# Fitting an antibody to a DUF5348 domain

A tyrosine in a loop between two strands is the landmark of this site, on a DUF5348 domain-containing protein from Eubacteriales. The binder is an antibody Fv with a heavy and a light chain. All structures and binding verdicts here come from computation, with no experiment behind them.

Target sequence: MKKALQIEYEPERDRLTLDGWDIHCGQPLEVLLPDQLNGGTWREISIEYSYAKGWYIPGHQEVNPIGLWAREREV

Starting Fv: VH: EVQLVQSGAEVKKPGESLKISCKGSGYTFTDYDIHWVRQAPGQRLEWMGSIDTDDGAPAYNQKFKDRFVFSLDTSVSTAYLQISSLKAEDTAVYYCARQNNQFLLYWGQGTTVTVSS VL: DIQMTQSPSSVSASVGDRVTITCSASQGIGFRLNWYQQKPGKAPKLLIYHVNNLLSGVPSRFSGSGSGTDFTLTISSLQPEDFATYYCQYLYEDLATFGGGTKLEIK

Predicted starting complex, target first:
């Protein structure tokens, strides 16, 4: 199982990072999304950017990517 | 270093016009929207609107849809606020600010406008 | 569309006091709530973004909390340099709204 880390954000660079590496738009990640039963569910997602929405997860715009538990997808 | 530098203070009479500049430096100007915020003496902050620095599309607070025009000159990394038909109630400090990820991190120093007879 | 109601409008407190400022949105805004500090004659300064993220260089006595419609800025031990007006702010999709502000005066 890949190590899970929290997504960090660098306000001055306006960049999300995982384990010190920049997260790119469209990069596949697994993130722990909150759910009602088990403290969350791991989902494969990508993170996108727009000026109107900032950094966001398509289909999960109520979830802030900053601080979310994430891991690289197993290939 | 990211900076927003605004044009200097203005003293005007009612009916005149003015144009405030906000020059961004230390970053790619067209990557981040510019917001305009007004503060009359002793009053709260008022959001006036924003301008998309990539395509020049403004979004105005309904209160400021008349007499206030946002524009850009991207060749010199500058946003402008134009106020026409000035009224005494336009006396205020006007700030520009750069949007980062849905917050305003960098602010100009403010431009004081005084409109008096 | 979204209105931000901030309370109290002013507060007097002593150095060392715990101060709490609240901000209510007219509808749910998720994490899209920011806090700014403004000292007289100066531009506002961002303190906290997205409810509870402290900007680098902001003292750890500042904290933010809340969800949905109700949000709080807390100063755990007031210092003399904390005299200022504090604003909450919603910002999403090119629209922004500031709260009415809370003026913090030291007694």
């Amino acid at each position: 199982m890949k190590k899970a880390l929290q997504i960090e954000y660098e306000p001055e660079r306006d960049r999300l990072t995982l384990d010190g590496w920049d997260i790119h738009c469209g990069q596949p990640l697994e993130v722990l999304l909150p759910d009602q039963l088990n403290g969350g569910t791991w989902r494969e997602i990508s993170i996108e950017y727009s000026y109107a929405k900032g950094w966001y997860i398509p289909g999960h715009q109520e979830v802030n990517p900053i601080g979310l538990w994430a891991r690289e997808r197993e290939v | 270093e990211v900076q927003l530098v605004q044009s200097g203070a203005e003293v005007k009479k009612p009916g005149e016009s003015l144009k405030i500049s906000c020059k961004g430096s230390g970053y790619t100007f067209t990557d981040y929207d510019i917001h305009w915020v007004r503060q009359a003496p002793g009053q709260r902050l008022e959001w006036m609107g924003s301008i998309d620095t990539d395509d020049g599309a403004p979004a105005y607070n309904q209160k400021f849809k008349d007499r206030f025009v946002f524009s850009l000159d991207t060749s010199v990394s500058t946003a402008y606020l134009q106020i026409s038909s000035l009224k005494a109630e336009d006396t205020a400090v006007y700030y520009c600010a750069r949007q980062n990820n849905q917050f305003l991190l960098y602010w100009g120093q403010g431009t004081t406008v005084t409109v008096s007879s | 569309d979204i209105q931000m109601t901030q309370s109290p409008s002013s507060v007097s407190a002593s150095v060392g006091d715990r101060v709490t400022i609240t901000c209510s949105a007219s509808q749910g805004i998720g994490f899209r709530l920011n806090w700014y500090q403004q000292k007289p004659g100066k531009a506002p300064k961002l303190l906290i973004y997205h409810v509870n993220n402290l900007l680098s260089g902001v003292p750890s006595r500042f904290s933010g909390s809340g969800s949905g419609t109700d949000f709080t800025l807390t100063i755990s031990s007031l210092q003399p340099e904390d005299f200022a007006t504090y604003y909450c702010q919603y910002l999403y999709e090119d629209l922004a709204t500031f709260g009415g502000g809370t003026k913090l005066e030291i007694k």

Numbering runs sequentially along each chain rather than following an antibody scheme, which makes the landmark target Y51. Binder residues are marked heavy or light. Each round mutates the reference, the best design so far, and is compared with it.

## CDR-L3 and the heavy-chain loops

Q: Round 1 makes light E93->D in CDR-L3. The glutamate rests against target A52, and their backbones share a hydrogen bond. What does a shorter acid do?

A: The ranking is about the same, and the reference stays. Aspartate gives up the packing but keeps the backbone bond, which may be what matters more here.

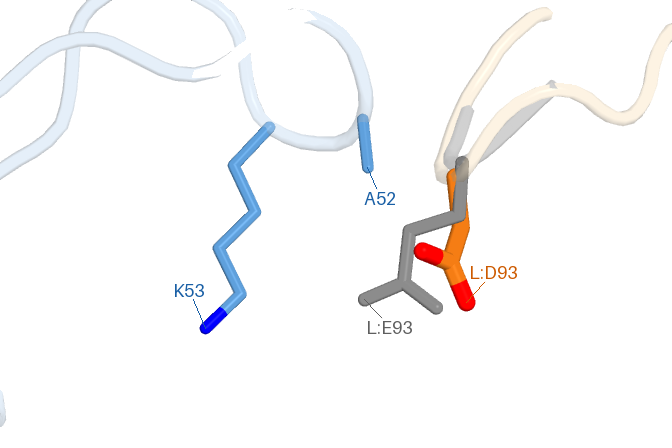
Light E93->D beside target A52 and K53, with the old side chain gray, the new one orange and target residues blue. Throughout, dashed lines are the polar contacts of just the one model drawn; the text follows the consensus of the predictions, so the two can differ.

Q: In CDR-H3, heavy N100 hydrogen-bonds to the backbone of target P11. How does heavy N100->T fare in round 2?

A: Predicted binding is essentially unchanged, so the mutation is not kept. Threonine trades that bond for contact with target D14. Meanwhile light E93 reaches target K53, and light R32 loses its salt bridge to target E62. The gains and losses may cancel.

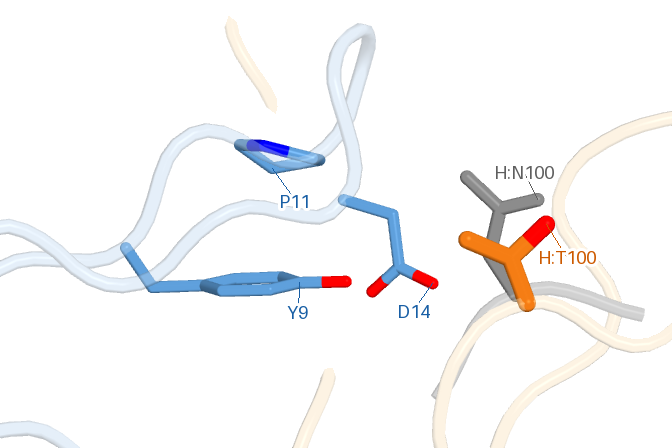
Heavy N100->T near target Y9, P11 and D14.

Q: Round 3 pairs heavy D33->A in CDR-H1 with heavy D52->E in CDR-H2. The first aspartate grazes target Y51, and the second has no stable contact. What follows?

A: The pair is expected to enhance affinity and becomes the reference. Both new side chains lie against target Y51. Alanine plausibly offers the ring a less polar surface while glutamate adds reach, though this round cannot divide the credit.

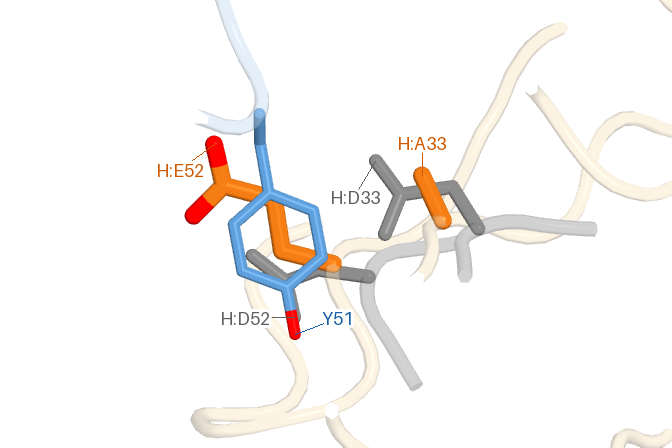
Heavy D33->A and D52->E around target Y51.

Q: Round 4 combines heavy N101->K and light E93->Y. The CDR-H3 asparagine sits against target Y9 and W55 and bonds to the W55 backbone, while the glutamate holds target A52. How do larger residues fare?

A: The variant ranks far worse and is dropped. No reliable binding arrangement emerges, so there are no new contacts to read. Lysine may fit poorly among the aromatic rings, but either mutation could be responsible.

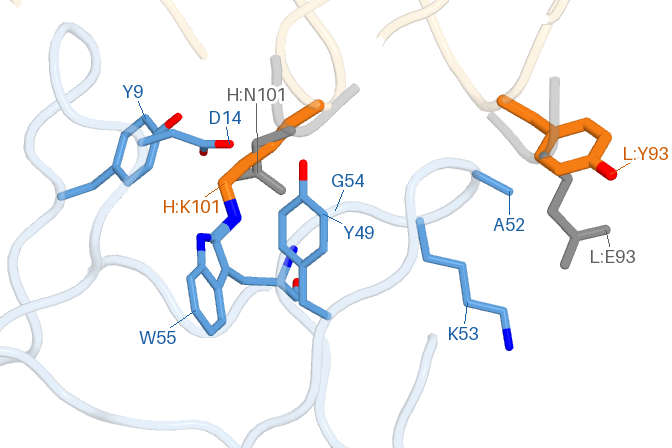
Heavy N101->K and light E93->Y with target residues including Y9, A52, K53 and W55.

## The light-chain loops and CDR-H2

Q: Light N53 in CDR-L2 only brushes target I66, and light D94 in CDR-L3 only brushes target Y51 and A52. What comes of light N53->K with light D94->H in round 5?

A: This is a better predicted binder, and both mutations enter the reference. Lysine lies against target I66, probably using its long hydrocarbon stem, and histidine meets target A52. Heavy L105 also gains contact with target E12, and light Y92 hydrogen-bonds to target Q61. Filling out loose contacts may explain the pair's gain.

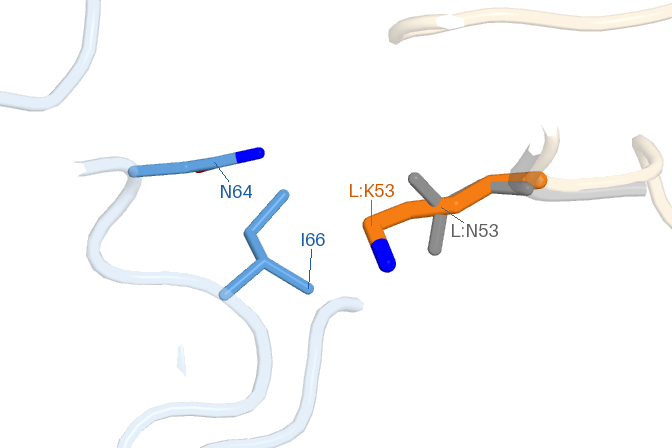
Light N53->K near target N64 and I66.

Q: Round 6 tries light S56->D in CDR-L2, where serine skims target E12. Does the added charge matter?

A: The score hardly moves, and serine stays. Aspartate makes no lasting contact, and heavy L105 slips off target P11. The position seems too peripheral for the charge to count.

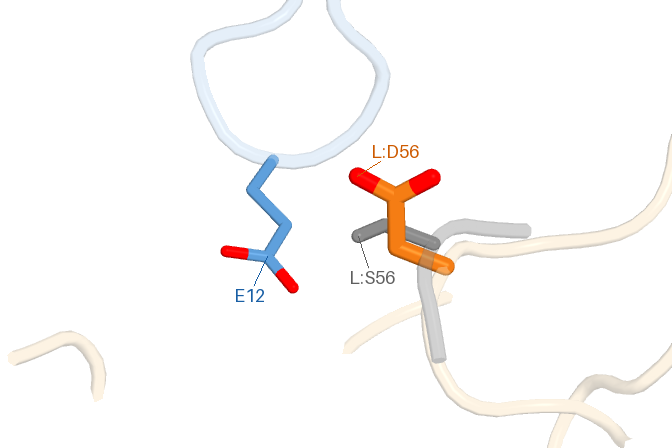
Light S56->D near target E12.

Q: Heavy E52 leans on target Y51. What happens when round 7 restores the original residue with heavy E52->D?

A: The reversal is expected to reduce affinity, so glutamate remains. Aspartate still contacts target Y51, but the heavy D54 backbone loses its hydrogen bond to that tyrosine, and heavy N100 and N101 lose their contacts with target D14. The extra methylene may help seat the heavy chain, which suggests that glutamate contributed in round 3.

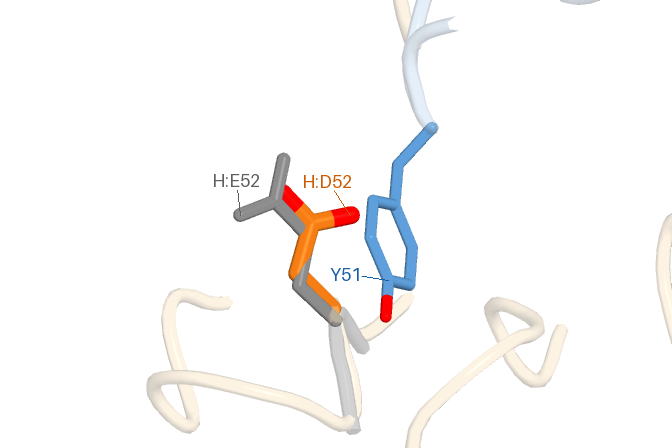
Heavy E52->D beside target Y51.

Q: Round 8 repeats heavy E52->D and adds light K53->N, changing the residues that rest on target Y51 and I66, respectively. How does this double reversal compare?

A: It is far inferior by the score and is set aside. The losses of round 7 recur, and asparagine scarcely reaches target I66. Because the drop exceeds that of heavy E52->D alone, light K53 appears to contribute in its own right.

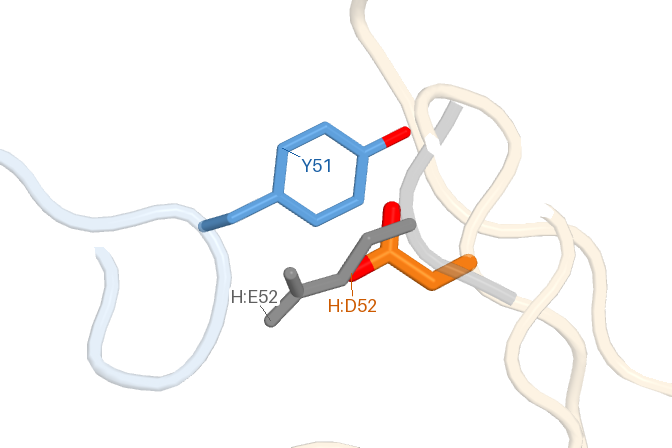
Heavy E52->D, one of the two mutations, next to target Y51.

Q: Light E93 now lies against target K53 and retains its backbone bond to target A52. What does light E93->Y do alone in round 9?

A: The variant is predicted to bind much more weakly and is not kept. Tyrosine preserves the bond and contacts both residues. Across the interface, heavy Y32 gains a hydrogen bond to target D14, but heavy D54, N100 and N101 lose the same interactions as in round 7. The bulky ring may shift the Fv, and it removes a negative charge beside a target lysine. This mutation could account for much of round 4.

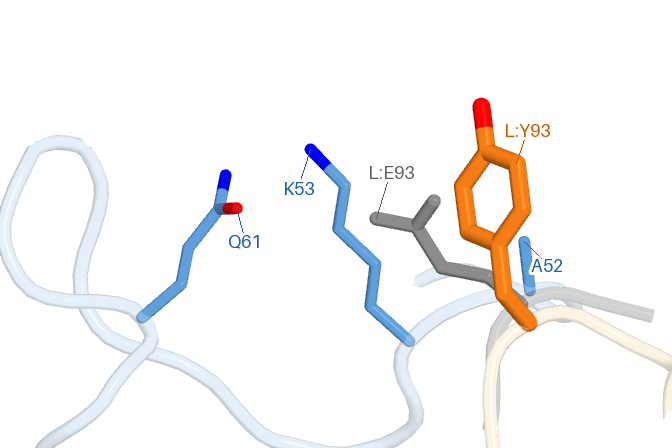
Light E93->Y among target A52, K53 and Q61.

Q: In CDR-L1, light F31 covers target V63 and N64. What is the effect of light F31->I in round 10?

A: It ranks much worse, and phenylalanine stays. The complex can no longer be modelled with confidence. Both residues are hydrophobic, so the likely difference is shape: a branched side chain may not replace a broad, flat ring on this loop.

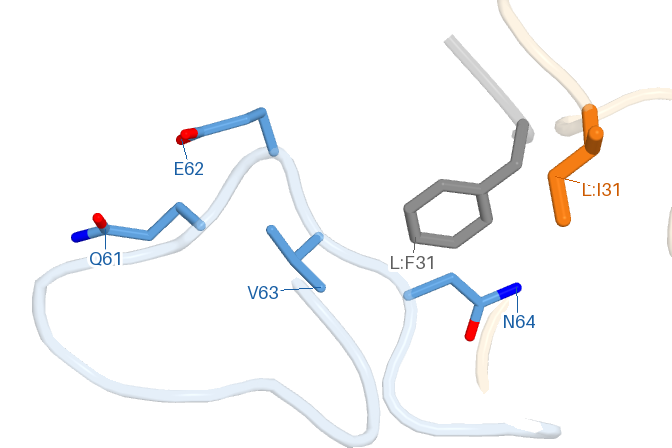
Light F31->I by target Q61, E62, V63 and N64.

Q: Round 11 joins heavy E52->L to light S56->G. The glutamate contacts target Y51, and the serine lies just within reach of target E12. What results?

A: The pair makes a poorer predicted binder and is discarded. Neither new residue holds a contact. Heavy Y32 and Q99 gain hydrogen bonds, but the heavy D54 and N101 backbones lose theirs to target Y51 and D14, and heavy L105 leaves target E12. The resemblance to round 7 points toward the loss of glutamate, although glycine may share the blame.

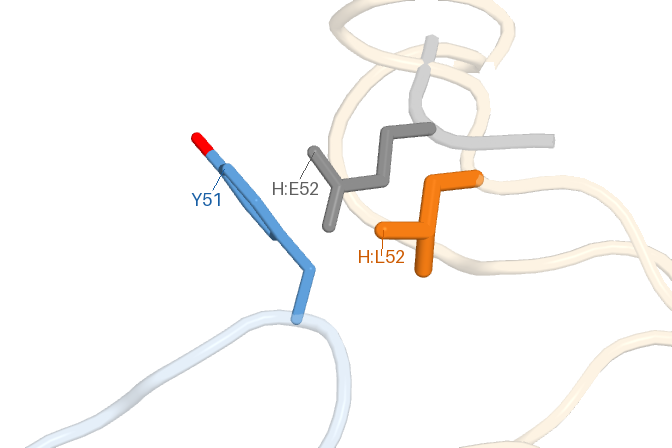
Heavy E52->L near target Y51.

Q: Round 12 revisits light E93->D on the current reference, where glutamate touches target K53 and bonds to the target A52 backbone. How does it fare in this setting?

A: This time it is superior by the score and becomes the reference. Aspartate keeps both interactions, while heavy L105 loses contact with target P11, so the contacts do not explain the gain. The same mutation was neutral in round 1. Its value may depend on changes adopted since then, such as the neighbouring light H94.

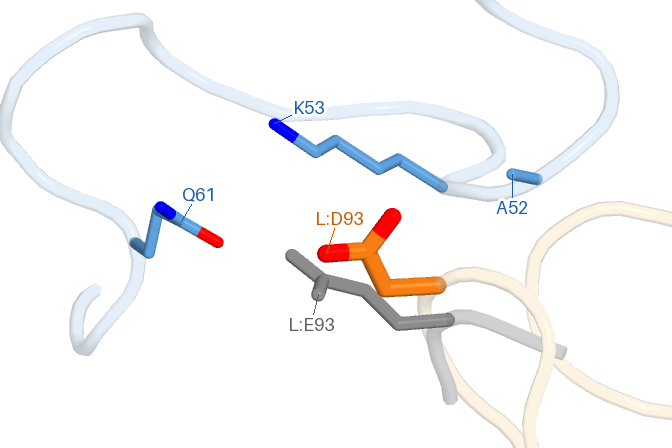
Light E93->D with target A52, K53 and Q61.

## CDR-H3 and its neighbours

Q: Heavy F103 in CDR-H3 presses against target Y9 and P11. What does heavy F103->L do in round 13?

A: Predicted affinity is reduced, and the reference is unchanged. Leucine only grazes target Y9. Heavy Q102 and L105 pick up packing, but hydrogen bonds vanish from heavy Y32 to target R15, heavy N101 to target D14 and heavy Q102 to target W55. Aromatic rings sit well against tyrosine and proline, and this one probably also steadies its loop.

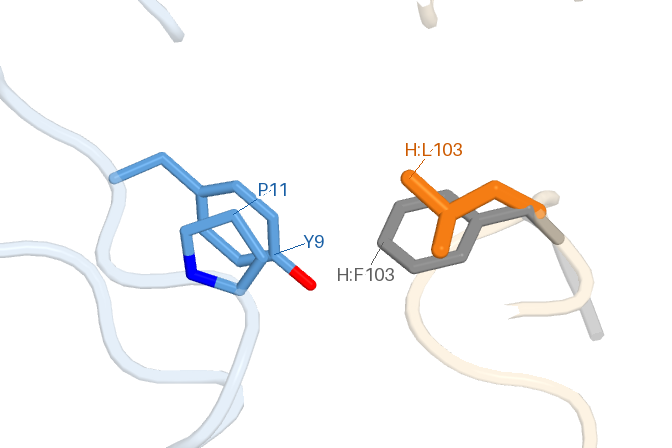
Heavy F103->L facing target Y9 and P11.

Q: Round 14 again replaces the ring on target Y9 and P11 through heavy F103->L. It adds heavy T53->D in CDR-H2, where threonine lightly touches target Y51. What is the combined effect?

A: This variant also ranks worse and is not adopted. Aspartate finds no stable partner, leucine again falls short, and the heavy D54 backbone bond to target Y51 disappears. The missing ring could explain the result, with no clear effect from the added acid.

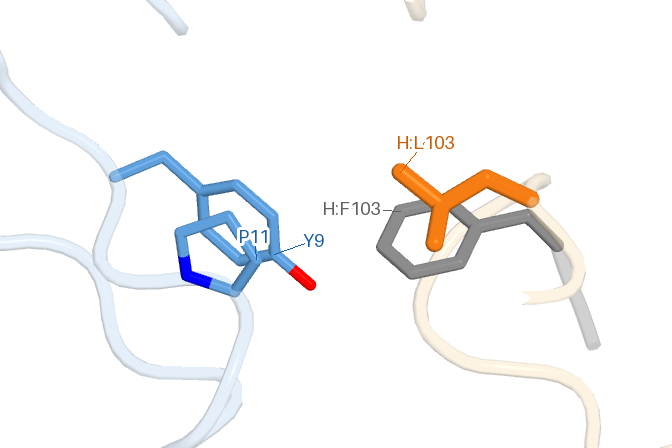
Heavy F103->L, one mutation of the pair, by target Y9 and P11.

Q: Heavy N100 bonds to the target P11 backbone and now touches target D14. Light Y49, a framework residue, rests on target Y9 and P11. How do heavy N100->K and light Y49->R fare in round 15?

A: Much weaker binding is predicted, and both are rejected. The model settles on no trustworthy placement. Long, charged side chains may suit this tyrosine and proline patch poorly despite the acids nearby, but their separate effects are unknown.

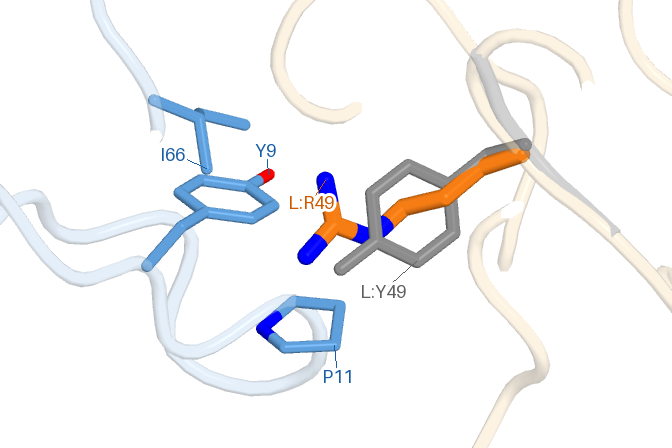
Light Y49->R, with the variant laid onto the earlier design's pose, near target Y9, P11 and I66.

Q: Round 16 makes heavy N100->Y and heavy Y106->L in CDR-H3. The asparagine contacts target P11 and D14, and the tyrosine hydrogen-bonds to the target E12 backbone. What happens?

A: The design ranks far worse, leaving the reference in place. The new tyrosine only skims target Y9, P11 and D14, and leucine makes no steady contact. Heavy Q102 gains packing on target K53, but heavy A33 and D54 lose interactions with target Y51, and heavy Y32 loses target R15. Crowding at heavy 100 and the missing hydroxyl at heavy 106 are both plausible causes.

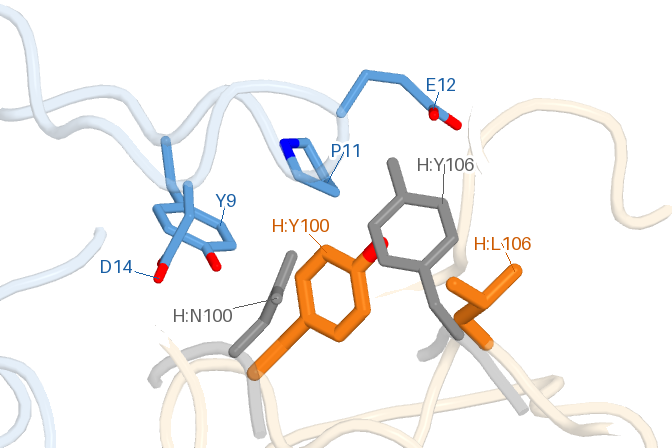
Heavy N100->Y and Y106->L near target Y9, P11, E12 and D14.

Q: Round 17 combines heavy E52->R, at the contact with target Y51, and heavy F103->I, at the contact with target Y9 and P11. What is the outcome?

A: The pair is expected to reduce affinity sharply and is not carried forward. Arginine still lies against target Y51, but isoleucine hardly reaches either partner. New hydrogen bonds form from heavy Y32, T53 and N100, while those lost in round 13 disappear again. Ring loss probably contributes, and the charge reversal may add to it.

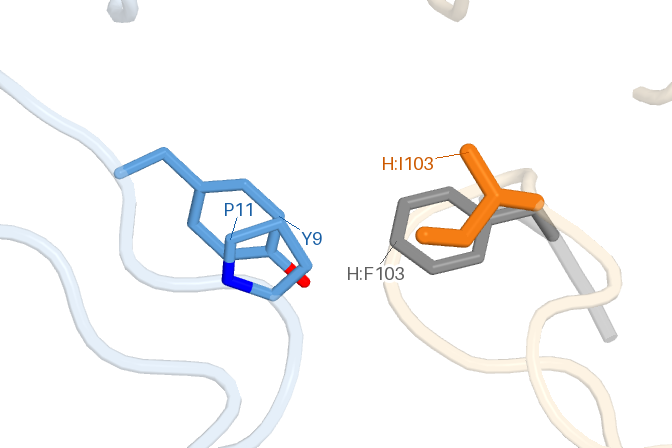
Heavy F103->I opposite target Y9 and P11.

## The whole interface

The best design is the reference from round 12, which carries heavy D33->A and D52->E with light N53->K, E93->D and D94->H. It ranks far better than the start, and its interface is predicted with confidence.

Final Fv: VH: EVQLVQSGAEVKKPGESLKISCKGSGYTFTDYAIHWVRQAPGQRLEWMGSIETDDGAPAYNQKFKDRFVFSLDTSVSTAYLQISSLKAEDTAVYYCARQNNQFLLYWGQGTTVTVSS VL: DIQMTQSPSSVSASVGDRVTITCSASQGIGFRLNWYQQKPGKAPKLLIYHVNKLLSGVPSRFSGSGSGTDFTLTISSLQPEDFATYYCQYLYDHLATFGGGTKLEIK

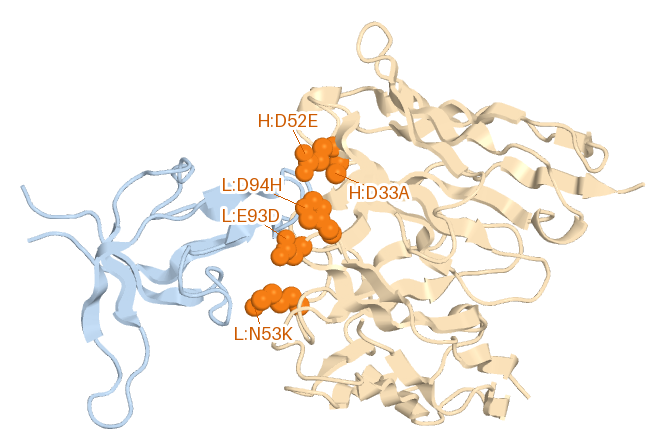
The final complex, with the target pale blue, the binder pale orange and side chains that differ from the start as orange spheres.

The predictions favor flat aromatic rings on two patches: heavy F103 on target Y9 and P11, and light F31 on target V63 and N64. Light Y49 shares the first patch, though it was never changed alone. Around target Y51 they favor glutamate at heavy 52, accompanied by a small alanine at heavy 33. On the light chain they favor a long lysine at 53 against target I66, and a short acid at 93 with histidine at 94 beside target A52 and K53.

In CDR-H3, compact polar residues appear to suit heavy 100 and 101, where the loop hydrogen-bonds to the target backbone. Heavy Q99, Q102 and Y106 extend that network.

The predictions argue against aliphatic substitutes for either phenylalanine, a shorter acid at heavy 52 and a bulky ring at light 93. Large residues at heavy 100 or 101 also look risky, although they were tried only alongside other mutations.